# Side-chain replacements in an antibody Fv modelled against gastropod cystatin B

The starting design is an antibody Fv that sits across the N-terminal segment and β-sheet of its target, cystatin B from Gastropoda. Nothing here is measured in a laboratory: the structures are predicted, and each effect is judged by a computed interface score.

Target sequence: MCGGATEVKSATEEVQKLCNEVREALQTQAGRTFGAYKAISFRSQVVAGTNYFVKVQVDENDEHFHLRIFAPLPYTNSPPSLAGYQTGHTAASDLDYFDAK

Starting design: VH: EVQLVQSGAEVKKPGESLKISCKGSGYSFDKAFIGWVRQMPGKGLEWMGMIDFKFGDTYYSEKFKVQVTISADKSISTAYLQWSSLKASDTAMYYCAREGGSGNELEEYWGQGTLVTVSS VL: DIVMTQTPLSLSVTPGQPASISCRSSQSLVDLAGETLLHWYLQKPGQSPQLLIYEVSNRYSGVPDRFSGSGSGTDFTLKISRVEAEDVGVYYCMQYLQLPATFGQGTKVEIK

In silico complex, binder last:
Amino acid sequence: MCGGATEVKSATEEVQKLCNEVREALQTQAGRTFGAYKAISFRSQVVAGTNYFVKVQVDENDEHFHLRIFAPLPYTNSPPSLAGYQTGHTAASDLDYFDAK
Amino acid sequence: EVQLVQSGAEVKKPGESLKISCKGSGYSFDKAFIGWVRQMPGKGLEWMGMIDFKFGDTYYSEKFKVQVTISADKSISTAYLQWSSLKASDTAMYYCAREGGSGNELEEYWGQGTLVTVSS
Amino acid sequence: DIVMTQTPLSLSVTPGQPASISCRSSQSLVDLAGETLLHWYLQKPGQSPQLLIYEVSNRYSGVPDRFSGSGSGTDFTLKISRVEAEDVGVYYCMQYLQLPATFGQGTKVEIK
Repeated sequence: MCGGATEVKSATEEVQKLCNEVREALQTQAGRTFGAYKAISFRSQVVAGTNYFVKVQVDENDEHFHLRIFAPLPYTNSPPSLAGYQTGHTAASDLDYFDAK
Repeated sequence: EVQLVQSGAEVKKPGESLKISCKGSGYSFDKAFIGWVRQMPGKGLEWMGMIDFKFGDTYYSEKFKVQVTISADKSISTAYLQWSSLKASDTAMYYCAREGGSGNELEEYWGQGTLVTVSS
Repeated sequence: DIVMTQTPLSLSVTPGQPASISCRSSQSLVDLAGETLLHWYLQKPGQSPQLLIYEVSNRYSGVPDRFSGSGSGTDFTLKISRVEAEDVGVYYCMQYLQLPATFGQGTKVEIK
């Protein structure tokens, strides 16, 4: 147990909520408003807090973004934040660790 | 086939330095975390810390943060655990372990352990 | 740090009989994604630890189905439906909800 990333899992209602919390920031940073916004799959990585890597469908044409969402430790009372994102993915893309922007 | 091979047993005196290694093979290590676990004689398991091979970020249990240094050399797929000045209380078995990576499935591998004996 | 408490610390079992090990955490192990990050390990005599059960109830690859995990929040249980000689060793629960990862004290399982 080295604290690496978990296996990729289907997104849950809770994961969709995490994505919703960063939607406005993502749309601002990407310069774009999404018609669809559905979390498909995710994996997590425990650090000083937790990084969530989430595959999100953003339109009906198989366009997916990969999000990196940082969730601080609960006692900090700080909300999750968008740490980075990648564009140009599909449903079939591997969901790998990637650097914060 | 993935393997983690640790360096051999060590017998040291208090105050000496030591660097033990954990070498991986059979998998890409550029996306791997390597963790270190201590087991004192007759005792349970203690997580010490970990390193992200890709970016070199290290994370320590506060108990061990000033006692050891965790490092890596990506070019030879090797993680290290290092003491600048050993104490008798450092006598223990030390394991490295790897979880996750680029695949979609959970994979976990452990080294065979390195016994470190520190006595005057 | 999250404290993990195992009971019993030692267990002597007649071959073929069931065994049950309890683990309690000092706080909930549920993360923001709704996953419960509690794992079970076995260390057989003279061997490295090996993963048995991850995220409460999922058997790791190659683990026999006589091993099962259950629980929620802060209270967890590992069960062995019929103990075999190869099951001898020390069992640890471990949380990985937050750093540092922490283990229970271990439960030594022996055949009597």

Binder residues are marked HC (heavy chain) or LC (light chain), and unmarked residues belong to the target. Numbering is sequential along each chain and follows no antibody scheme.

HC F33, HC M50, HC E99 and LC Y96 gather around the target's N-terminus, M1 to G4, while LC L99 and HC Y59 cover the hydrophobic V46–V47 patch. CDR-L1 lies against L18, F42 and Y52, and LC E35 and LC E55 both form salt bridges with K9. CDR-H2 reaches Y97 and D99. Each variant is made from, and compared with, the best design so far, called the reference.

## 1. HC N104->S and LC L32->Y

HC N104 rests against V8, sharing a backbone hydrogen bond, while LC L32 touches L18 and bonds through its backbone to Y52. Computed binding goes down. The tyrosine keeps those contacts and adds A71 and P72, but the serine only grazes E7 and V8, and LC Y54 loses E7. The losses may outweigh the gains.

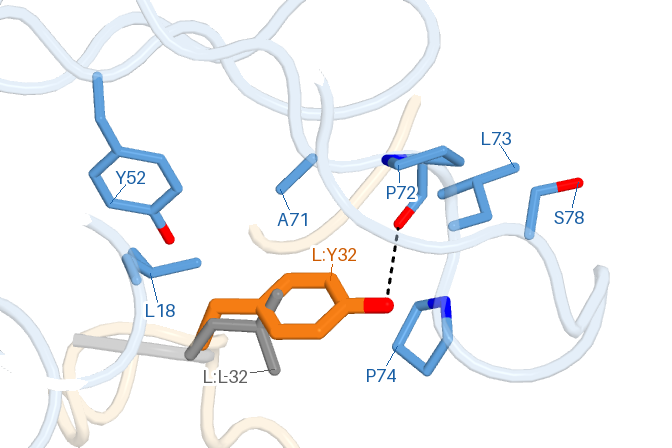
LC L32->Y near L18, Y52, A71 and P72, with the old side chain gray, the new one orange and target residues blue. Only one of the repeated predictions is pictured each time, with dashes for its possible hydrogen bonds; some don't hold up in repeat predictions, and the text doesn't count them.

## 2. HC R98->E and LC Q98->G

HC R98 has no stable target contact, whereas LC Q98 leans on L73. The pair is predicted to be damaging. Neither new residue engages the target, so lost L73 packing, a looser loop or the charge reversal could be responsible.

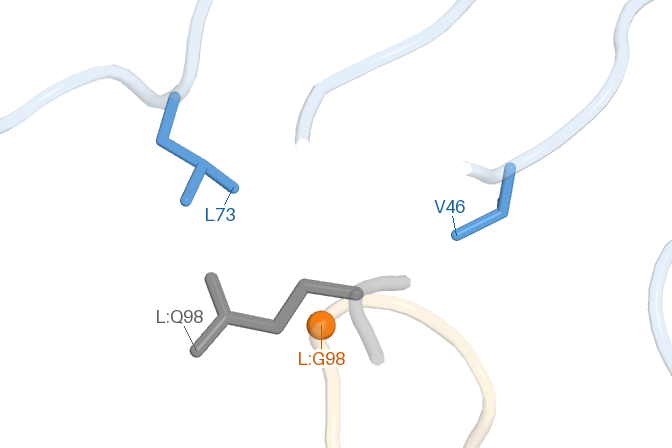
LC Q98->G beside V46 and L73.

## 3. LC E55->Q and LC L99->F

LC E55 pairs with K9, and LC L99 covers V46 and V47. The modelled interface deteriorates sharply, leaving no reliable placement of the Fv. Removing a salt bridge and crowding the valines are both plausible causes.

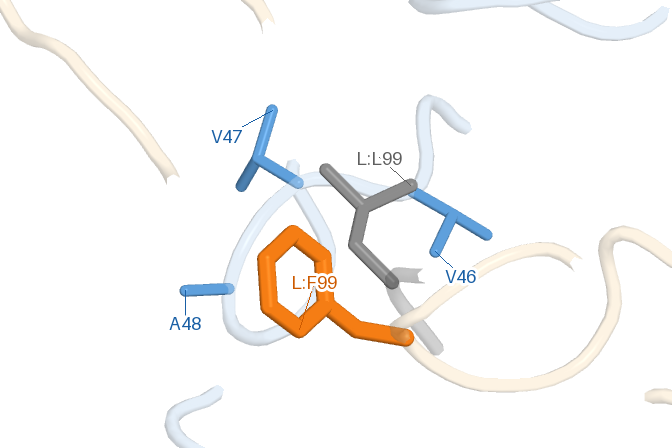
LC L99->F with V46, V47 and A48.

## 4. HC N104->W

The asparagine lying along V8 becomes the largest aromatic residue. This replacement is predicted to destabilize the complex severely. No dependable binding geometry emerges, suggesting that the indole is too bulky for this site.

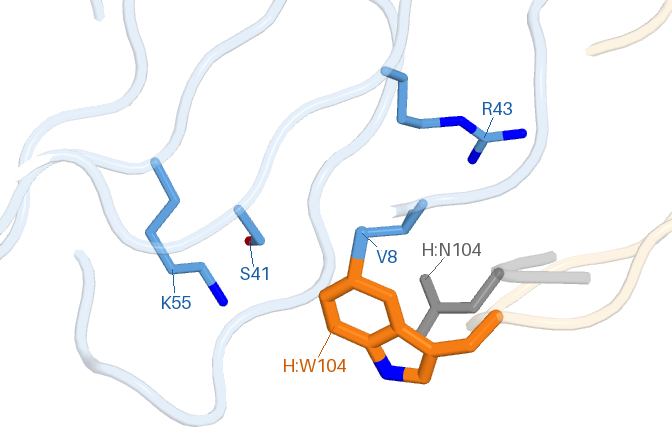
HC N104->W near V8, S41, R43 and K55.

## 5. HC F55->M

A flexible thioether replaces the ring that contacts D99. Computed binding is essentially unchanged, and the reference stays. Methionine only brushes Y97 and D99, while HC K54 picks up D99, so the ring appears dispensable.

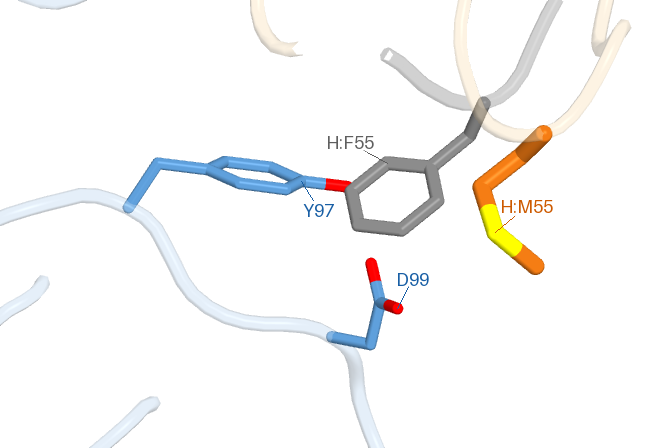
HC F55->M beside Y97 and D99.

## 6. LC E35->D

The glutamate, salt-bridged to K9 and lying against K9 and F42, is shortened by one methylene. The change is predicted to be tolerated, without benefit. Aspartate loses the packing but retains the salt bridge, which suggests that charge matters more than reach here.

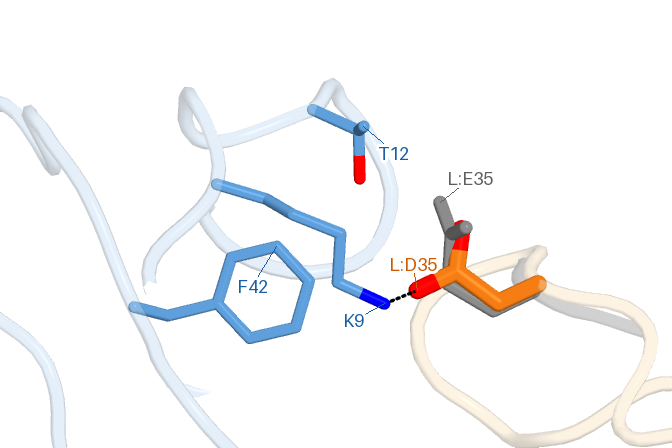
LC E35->D with K9, T12 and F42.

## 7. HC F33->N and HC N104->F

HC F33 touches G4 and Q45, and HC N104 holds V8. This variant is inferior by the score. The Fv shifts: HC F104 meets R43, F53, D96 and Y97, HC N33 finds no lasting partner, and contacts from HC Y59 to V47 and LC L99 to V46 disappear. The new aromatic packing seems to come at the expense of the original fit.

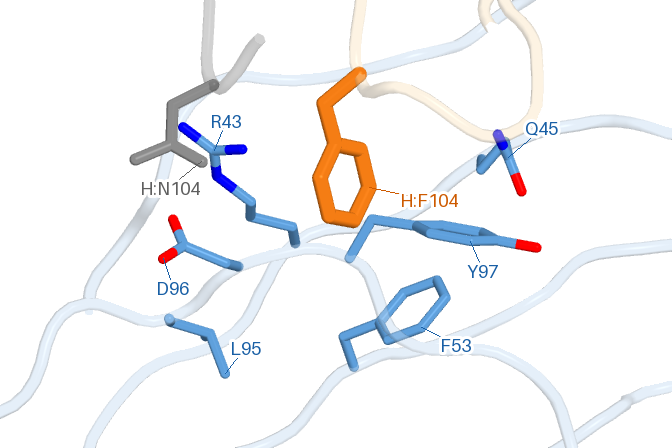
HC N104->F near R43, F53, D96 and Y97, with the old binder laid onto the new pose.

## 8. LC D31->W

Tryptophan replaces an aspartate that lightly touches Y52. Computed binding falls steeply. The complex can no longer be modelled with confidence, perhaps because CDR-L1 has no room for so large a ring against the sheet.

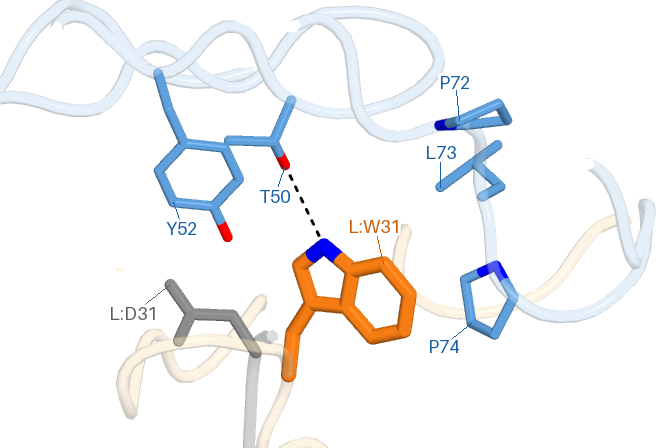
LC D31->W near T50, Y52 and P72 to P74.

## 9. HC F33->L

The ring against G4 and Q45 gives way to an aliphatic side chain. By the score, the variant is level with the reference. Leucine touches G3 and Q45, while HC M50 gains V47 and HC Y59 gains A48, so a smaller hydrophobic residue apparently suffices.

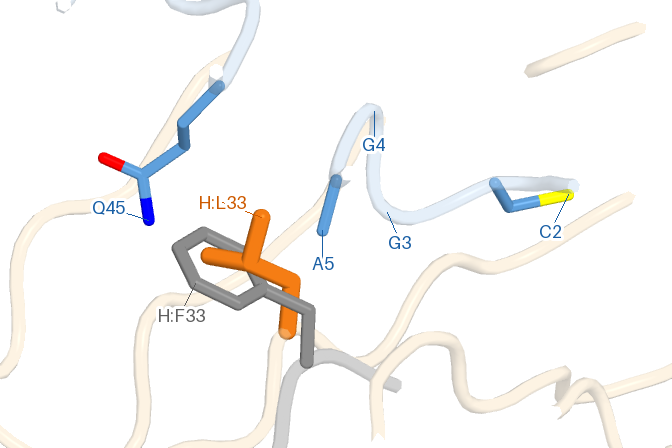
HC F33->L with G3, G4 and Q45.

## 10. HC R98->L

This arginine, which has no persistent target partner, becomes hydrophobic. The predicted effect is neutral. Leucine also stays clear of the target, implying that the positive charge is unnecessary, although this does not show that the glutamate of variant 2 is harmless.

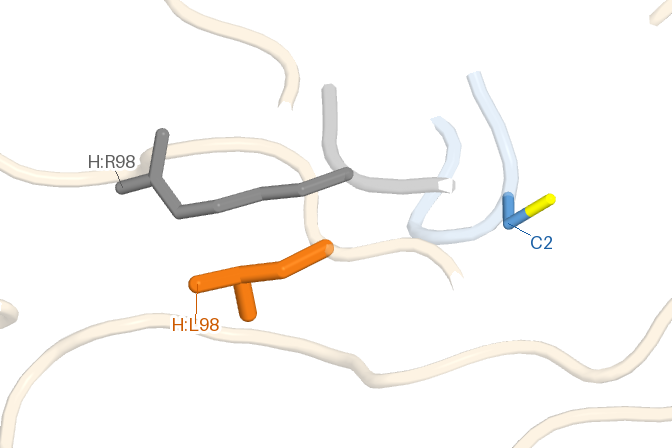
HC R98->L shown with C2.

## 11. HC E99->A and HC E105->L

HC E99 lies against M1 and C2, and HC E105 skims E7. Together the replacements are predicted to be highly damaging. With no trustworthy pose, contacts cannot explain the result, though lost N-terminal packing or a reshaped CDR-H3 might.

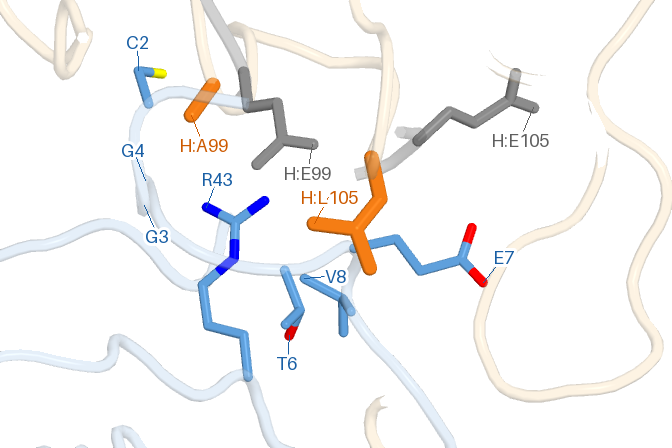
HC E99->A and HC E105->L near C2, G3, T6 and E7, with the variant laid onto the earlier design's pose.

## 12. HC E99->V

The same glutamate beside M1 and C2 now changes alone. Computed binding holds steady, so the starting design remains the reference. Valine contacts M1, G3 and G4, and HC E108 gains M1. Losing the charge at HC 99 is therefore unlikely to explain variant 11 by itself.

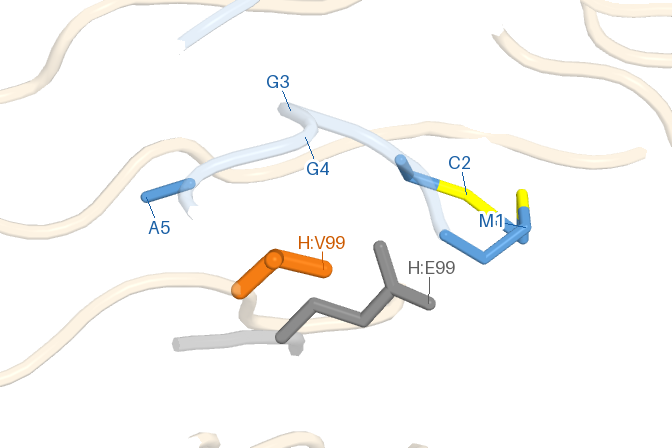
HC E99->V beside M1 to A5.

## 13. LC L37->F

A leucine that scarcely reaches V46 becomes aromatic. The modelled interface improves, and this variant becomes the reference. The ring rests on both T6 and V46, LC D31 settles against Y52, and LC E35 gains a hydrogen bond to S44, although HC N104 loses its backbone bond to V8. Phenylalanine probably fills space that leucine leaves open, seating CDR-L1 more closely.

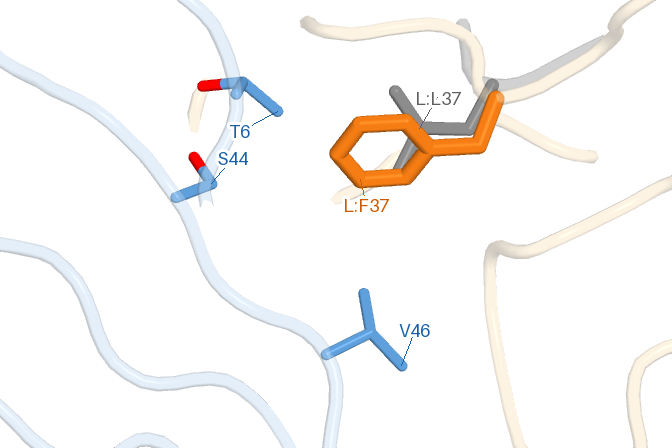
LC L37->F with T6, S44 and V46.

## 14. HC F33->Y and LC A33->R

In the new reference, HC F33 touches G3, Q45 and V47, while LC A33 nestles against F42 and Y52 and bonds through its backbone to T12. The variant is far inferior by the score and yields no credible pose. Arginine may overfill the alanine's niche, or the tyrosine hydroxyl may be poorly accommodated; the two effects cannot be separated.

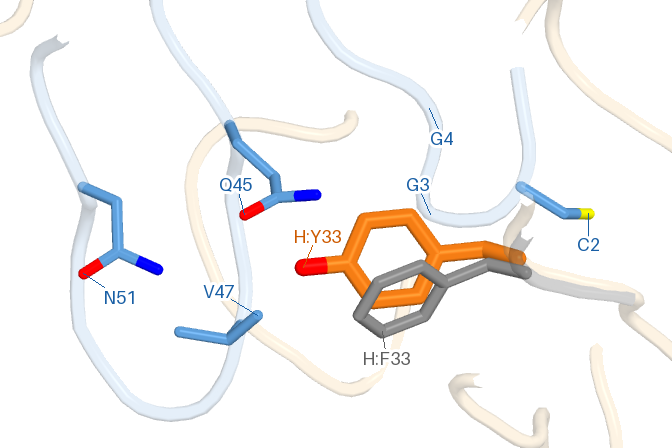
HC F33->Y near G3, Q45 and V47, with the variant laid onto the earlier design's pose.

## 15. HC G103->E and LC D31->N

HC G103 makes a backbone hydrogen bond to R43, and LC D31 both touches and hydrogen-bonds to Y52. The pair is predicted to be advantageous and joins LC F37 in the reference. HC E103 pairs backbone to backbone with V8, lies against V8 and D94, and bonds to the L95 backbone. LC N31 keeps only the Y52 packing. The broader CDR-H3 contacts plausibly outweigh repulsion from nearby D94, though neither replacement is tested alone.

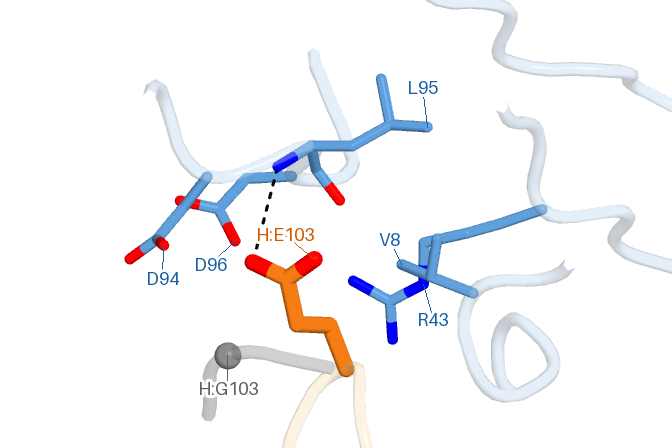
HC G103->E among V8, R43, D94 and L95.

## 16. HC E105->P and LC N31->D

Proline replaces the glutamate that skims E7, and the asparagine against Y52 reverts to aspartate. Computed binding drops. Proline contacts T6 and E7, and aspartate regains the Y52 hydrogen bond, but HC E103 loses its bonds to V8 and L95 and its D94 packing. Proline's restricted backbone may pull the loop out of position, although the reversion could also contribute.

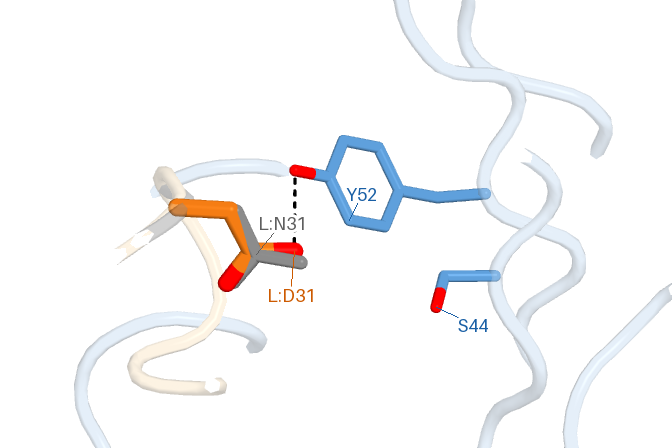
LC N31->D beside S44 and Y52.

## 17. LC A33->G and LC Y96->W

LC A33 contacts T12, F42 and Y52, while LC Y96 touches M1, C2 and V46 and hydrogen-bonds to the G3 backbone. These replacements are predicted to destabilize the complex. Glycine makes backbone bonds to T12 and Y52 but loses the methyl group's packing, and tryptophan packs without the G3 bond. Either loss could account for the decline.

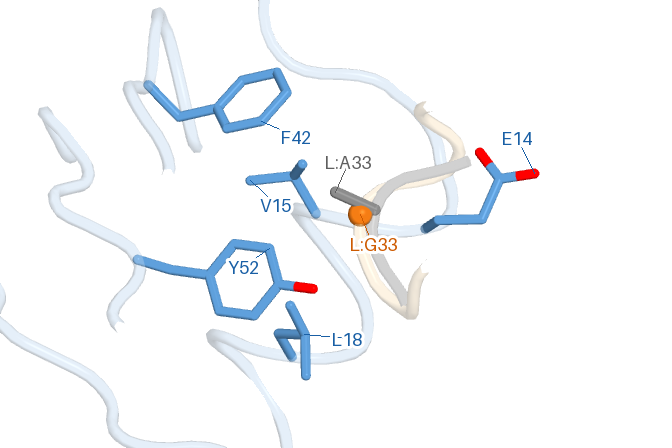
LC A33->G near V15, L18, F42 and Y52.

## What the predictions favor

The best design is variant 15, which carries LC L37->F, HC G103->E and LC D31->N. It is far superior to the start by the score, and its interface is predicted with confidence.

Final design: VH: EVQLVQSGAEVKKPGESLKISCKGSGYSFDKAFIGWVRQMPGKGLEWMGMIDFKFGDTYYSEKFKVQVTISADKSISTAYLQWSSLKASDTAMYYCAREGGSENELEEYWGQGTLVTVSS VL: DIVMTQTPLSLSVTPGQPASISCRSSQSLVNLAGETFLHWYLQKPGQSPQLLIYEVSNRYSGVPDRFSGSGSGTDFTLKISRVEAEDVGVYYCMQYLQLPATFGQGTKVEIK

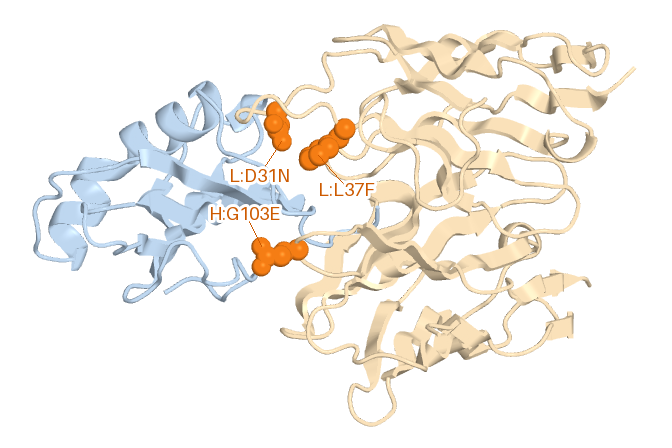
The final complex, with the target pale blue, the binder pale orange and side chains that differ from the start as orange spheres.

The predictions favor close hydrophobic cover of V46, V47 and the N-terminal segment. Phenylalanine at LC 37, spanning T6 and V46, is the only gain traced to a single replacement. LC L99 and LC Y96 extend this cover, the tyrosine also bonding to the G3 backbone. Against F42 and Y52, the favored design keeps compact residues at LC 31 and LC 33, and it meets K9 with acids at LC 35 and LC 55. Glutamate at HC 103 links V8 to L95, with its benefit seen only alongside LC N31.

There is modelled latitude for leucine at HC 33 or HC 98, methionine at HC 55, valine at HC 99 and aspartate at LC 35. The clearest thing to avoid is tryptophan at LC 31 or HC 104. Paired replacements also caution, less directly, against added bulk at LC 33 or LC 99, a neutral residue at LC 55, more polar residues at HC 33, and proline or leucine at HC 105.